The binder covered a mostly helical, methionine-rich surface of a DUF2059 domain-containing protein from Arcicella, laying two helices across nonpolar and aromatic side chains and an adjoining loop. All structures and binding effects described here were computed, and however reasonable they look, they remain predictions.

Target sequence: MKAITFIILLLVSLTSFAQTDSAKVKDIKKLLEVSGTAKAVKTMMTQYMSMMKTNPAYKDAPEGFFDKVLTTIDFDELIMLYVPIYDKHFTHSEIKELIAYHESPIGKKVIEKQPLIMADSMQMGKAFGEKLGMKVYQQMLEEKGEAEETEEEENK

Starting binder, the initial baseline: DPESPQEKVIRALLEKAMEKQDKAVEELEKEGGDDDKKKKWGLVIGLVFATVLALAPLYNNQQ

The first step changed binder Arg11 to Leu and Leu14 to Arg. Arg11 had only grazed the target, whereas Leu14 lay against its Gln47, Tyr48 and Met51. The design scored below the baseline. Neither new residue held a steady contact, and other first-helix contacts disappeared, probably because a charged side chain suited this largely nonpolar patch poorly.

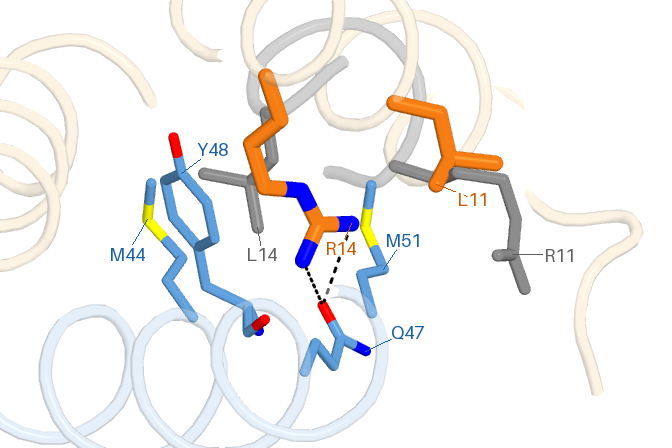
Leu14 to Arg and Arg11 to Leu near target Tyr48 and Met51, with old side chains gray, new ones orange and target residues blue. Dashes in these pictures mark polar contacts in a single prediction; the discussion ignores those that don't recur across predictions.

The next substitutions were Phe49 to Tyr, on the second helix against target Met45, Ile73 and Leu78, and Gln63 to Ser at the loosely engaged tail. The result was level with the baseline, which was retained. Tyrosine kept all three partners, suggesting room for a hydroxyl.

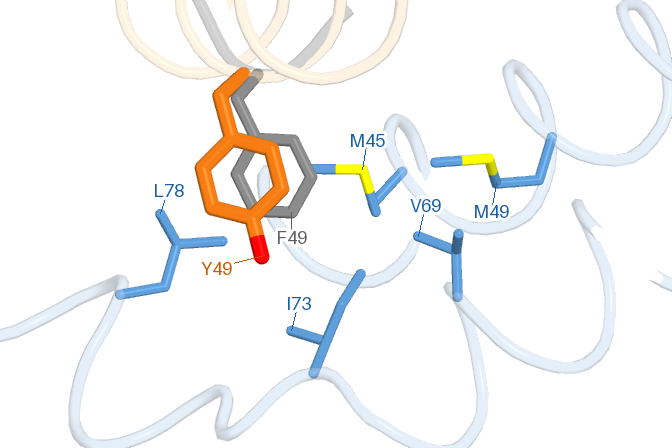
Phe49 to Tyr beside target Met45, Ile73 and Leu78.

Step three combined Met18 to Phe with Trp41 to Arg. Met18 had touched target Tyr48, Met51, Met52 and Asn55, and Trp41 had rested on Tyr58, Asp60, Ala61, Phe65 and Phe66. This pair scored far below the baseline. Phe18 kept the methionine's partners, but Arg41 left the target's aromatic rings for Pro62 and the Asp60 backbone. Lost aromatic packing was the likelier cause, although the substitutions were not separated.

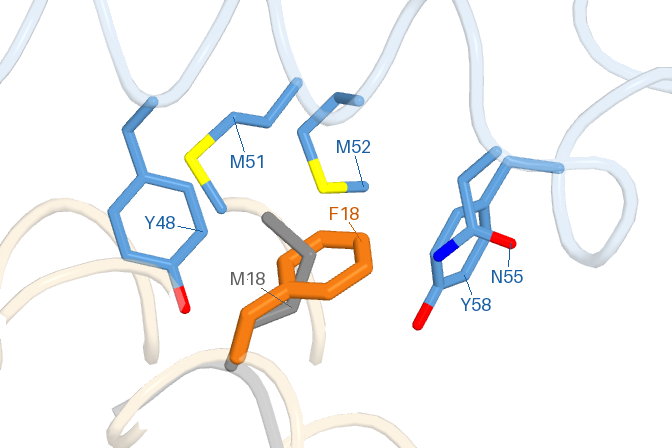
Met18 to Phe among target Tyr48, Met51, Met52 and Asn55.

Lys40 to Ala and Ile45 to Phe followed, replacing a salt bridge partner of target Asp60 and a side chain nestled among target Met49, Phe65, Phe66 and Val69. The variant fell below the baseline. Phe45 retained those neighbors while Ala40 made no lasting contact, so the missing charge pair or crowding by the ring could have been responsible.

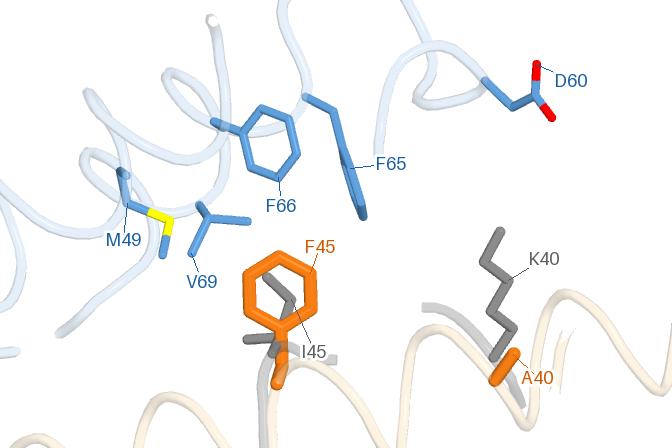
Ile45 to Phe and Lys40 to Ala near target Phe65, Phe66 and Asp60.

Step five changed Leu53 to Ile, against target Val41, Leu78 and Tyr82, and Gln62 to Tyr, beside target Gln114. The score was essentially unchanged, and neither was kept. Ile53 preserved the packing and a backbone hydrogen bond to Tyr82. Tyr62 found no stable partner, implying that this tail contact had contributed little.

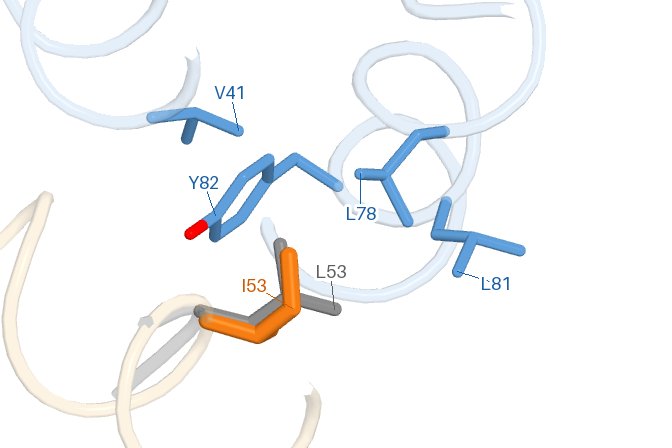
Leu53 to Ile beside target Val41, Leu78 and Tyr82.

Three substitutions came next: Asp22 to Glu, Trp41 to Tyr and Pro57 to Leu. Asp22 had hydrogen-bonded to target Tyr58, Trp41 occupied the aromatic site, and Pro57 touched target Thr37 and Tyr82. The design scored on a par with the baseline and was set aside. Glu22 bonded to target Asn55, and Leu57 traded Thr37 for Tyr86. Tyr41 kept the tryptophan's partners and added hydrogen bonds, so a smaller ring apparently sufficed.

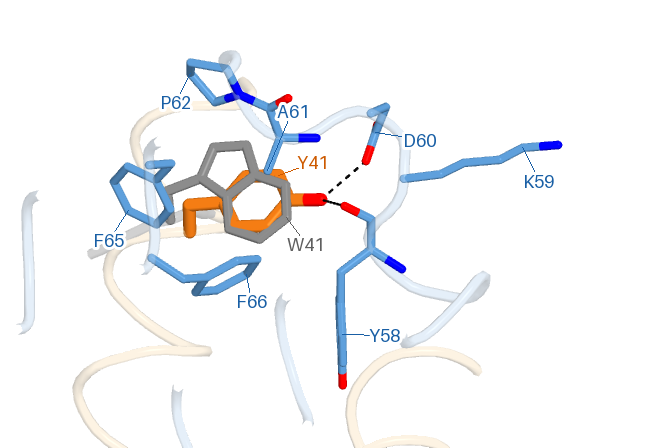
Trp41 to Tyr among target Tyr58, Asp60, Phe65 and Phe66.

Step seven paired Asp22 to Tyr, at the hydrogen bond to target Tyr58, with Phe49 to Tyr, against target Met45, Ile73 and Leu78. It scored below the baseline. Tyr22 lay on target Ala57 and Tyr58, while binder Val25 lost Tyr58. Since Tyr49 kept its partners and had been tolerated earlier, suspicion fell on the bulky ring at 22.

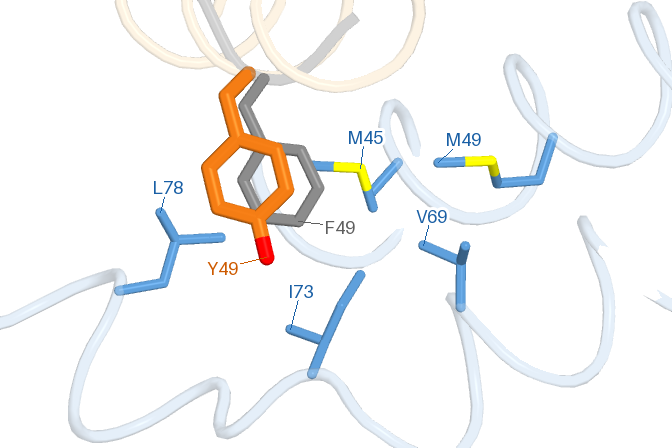
Phe49 to Tyr near target Met45, Ile73 and Leu78.

Val25 to Ile, against target Tyr58, was then tested with Pro57 to Ile, against target Thr37 and Tyr82. The score barely moved, and the baseline stood. Ile25 stayed on Tyr58 and Ile57 exchanged Thr37 for Tyr86, so extra nonpolar bulk seemed to offer little here.

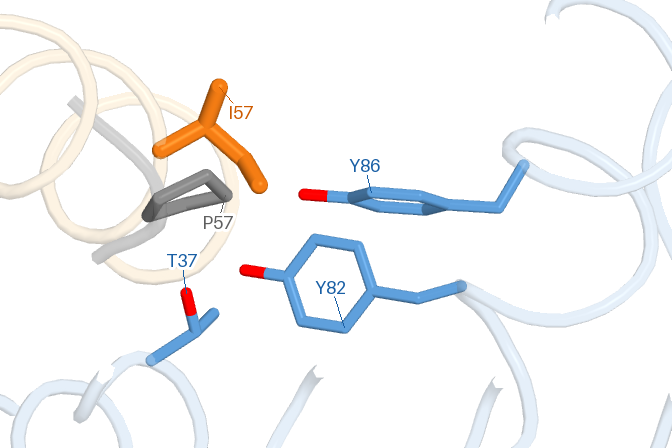
Pro57 to Ile near target Thr37, Tyr82 and Tyr86.

Step nine introduced Ile45 to Leu, Leu53 to Ile and Pro57 to Asp, along the stretch running from target Phe65 and Phe66 to Leu78 and Tyr82. The variant roughly matched the baseline without replacing it. Leu45 held only target Phe65 and Val69, and Ile53 loosened, but Asp57 hydrogen-bonded to Tyr82, perhaps offsetting the thinner packing.

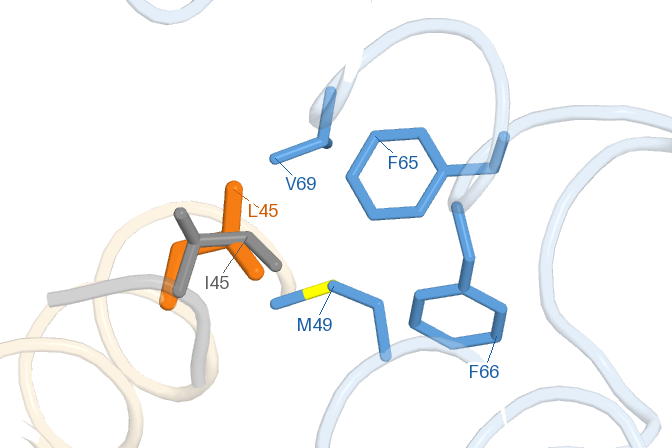
Ile45 to Leu beside target Met49, Phe65, Phe66 and Val69.

Asp22 to Ile and Val48 to Ala were tried together. The aspartate had bonded to target Tyr58, and the valine had pressed on target Tyr48 and Met49. This design scored above the baseline and replaced it. Ile22 covered target Ala57 and Tyr58, Ala48 met Tyr48 and Met52, and binder Met18 gained a backbone hydrogen bond to Tyr48. The smaller residue may have let the helices settle, and isoleucine may have suited the ring, but neither was tested alone.

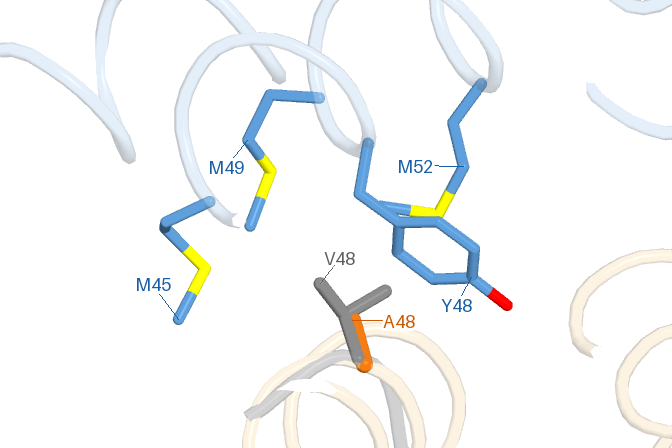
Val48 to Ala near target Tyr48, Met49 and Met52.

Step eleven made Glu7 to Ile, Lys40 to Glu and Asn61 to Asp. Of the original residues, only Lys40 had a firm partner, target Asp60. The score dropped below the new baseline. Asp61 touched target Ala40 and bonded to Thr43, and Ile7 remained peripheral. Glu40 lost the salt bridge and put like charges near each other, a plausible cost.

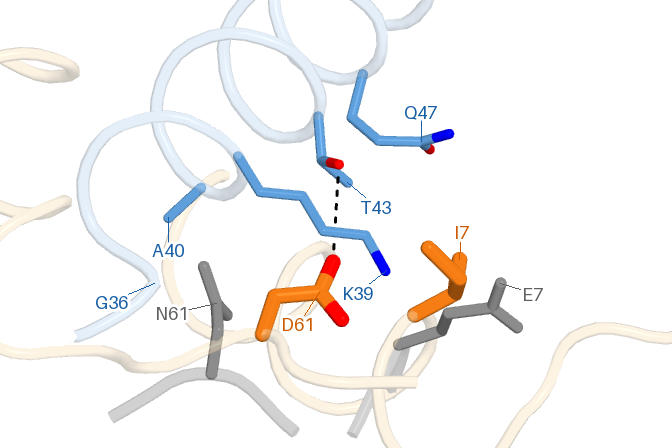
Asn61 to Asp and Glu7 to Ile near target Ala40, Thr43 and Gln47.

Arg11 to Gln, Met18 to Leu and Tyr59 to Leu followed. Arg11 had brushed target Gln47 and Met51, Met18 sat among Tyr48, Met51, Met52 and Asn55, and Tyr59 touched Met44. The combination scored above the baseline, and all three were carried forward. Gln11 stayed marginal, Leu18 preserved the existing contacts, and Leu59 reached target Met118 as well as Met44. A closer nonpolar fit may have helped, though no single substitution could be credited.

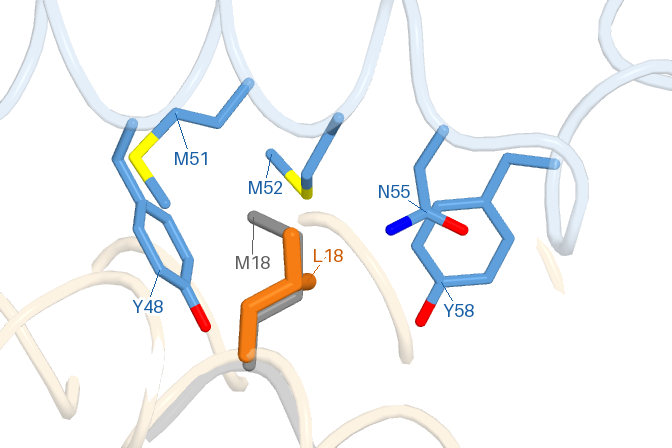
Met18 to Leu among target Tyr48, Met51, Met52 and Asn55.

Step thirteen comprised Ile22 to Asp, Pro57 to Leu and Gln62 to Ala. Ile22 had covered target Ala57 and Tyr58, Pro57 touched Thr37 and Tyr82, and Gln62 by then bonded to Tyr101 and touched Val110. The design landed far below the baseline. Asp22 bonded to target Asn55 and Tyr58 but left Ala57, Leu57 shifted toward Tyr86, and Ala62 disengaged. As Leu57 had been tolerated before, the losses at 22 and 62 were the likelier causes.

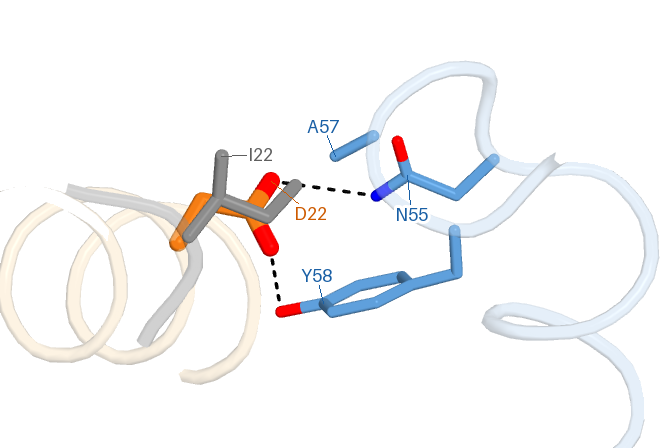
Ile22 to Asp beside target Asn55, Ala57 and Tyr58.

Pro2 to Ser, away from the interface, was combined with Val9 to Ile, against target Met118 and Ala119. No clear difference emerged, so the baseline remained. Ile9 swapped Ala119 for Met122 while binder Leu59 lost Met118, suggesting that contacts were merely redistributed.

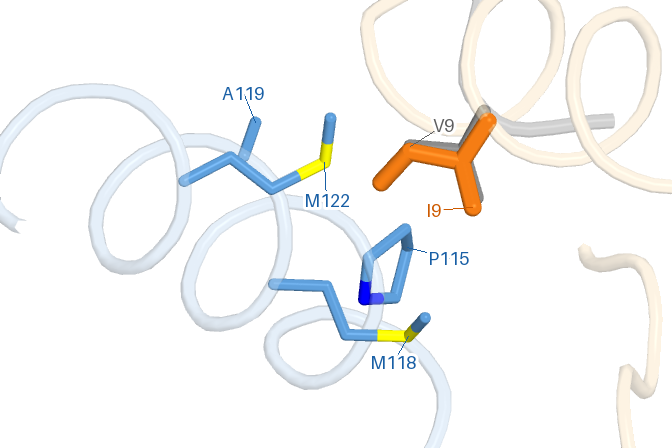
Val9 to Ile near target Met118, Ala119 and Met122.

Step fifteen changed Gln6 to Arg, on target Pro115, and Trp41 to Tyr, between target Tyr58 and Phe65. It scored about even with the baseline and was not adopted. Arg6 kept Pro115, and Tyr41 again combined ring packing with hydrogen bonds to the target loop, supporting the view that either aromatic fitted.

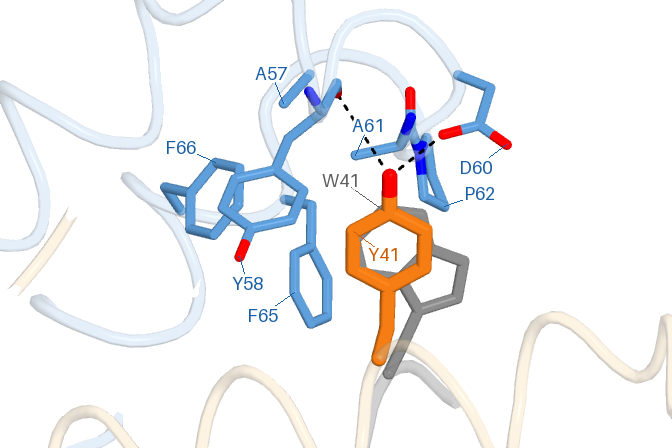
Trp41 to Tyr among target Tyr58, Asp60, Ala61 and Phe65.

Another step made Glu15 to Asp, Leu18 to Glu and Ile45 to Leu. Glu15 had lain on target Met51, Leu18 among Tyr48, Met51, Met52 and Asn55, and Ile45 in the site around Phe65 and Phe66. The score fell far below the baseline. Asp15 scarcely reached Met51, Leu45 lost Phe66, and Glu18 bonded to Asn55 but gave up Met52. Placing a carboxylate among methionines was probably the main penalty, given the earlier tolerance of Leu45.

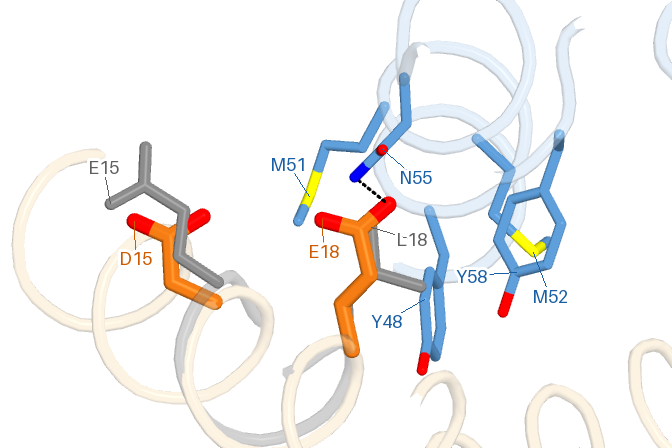
Leu18 to Glu and Glu15 to Asp near target Met51, Met52 and Asn55.

The best design came from step twelve and carried Arg11 to Gln, Met18 to Leu, Asp22 to Ile, Val48 to Ala and Tyr59 to Leu. It scored far above the starting binder, with a confidently predicted interface.

Final sequence: DPESPQEKVIQALLEKALEKQIKAVEELEKEGGDDDKKKKWGLVIGLAFATVLALAPLLNNQQ

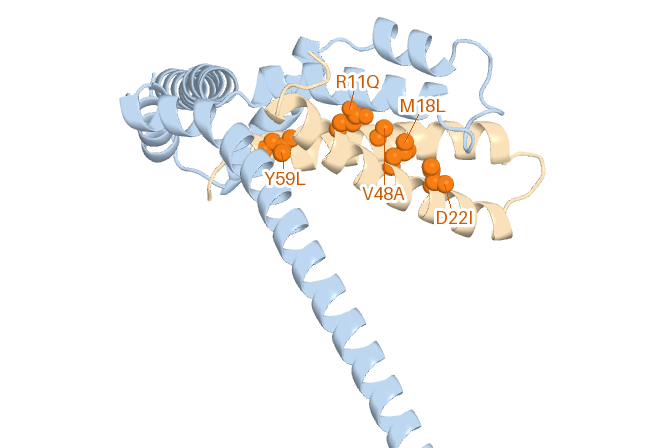
The final complex, with the target pale blue, the binder pale orange and side chains differing from the start as orange spheres.

Overall, the predictions favored moderately sized nonpolar side chains along the target's methionine-rich face: leucine at binder positions 14, 18 and 59, isoleucine at 22 and 45, and a small alanine at 48. They favored tryptophan or tyrosine at 41 against target Tyr58 and Phe65, and either phenylalanine or tyrosine at 49, with Val52, Leu53 and Ala56 continuing the nonpolar strip. Among polar contacts, binder Lys40 opposite target Asp60 appeared worth keeping, as possibly did binder Gln62 near target Tyr101, while position 57 was permissive. Because substitutions always came in groups, these preferences were inferences. The predictions argued against charge at 14, 18 or 41, losing the positive charge at 40 and, less certainly, large rings at 22 or 45.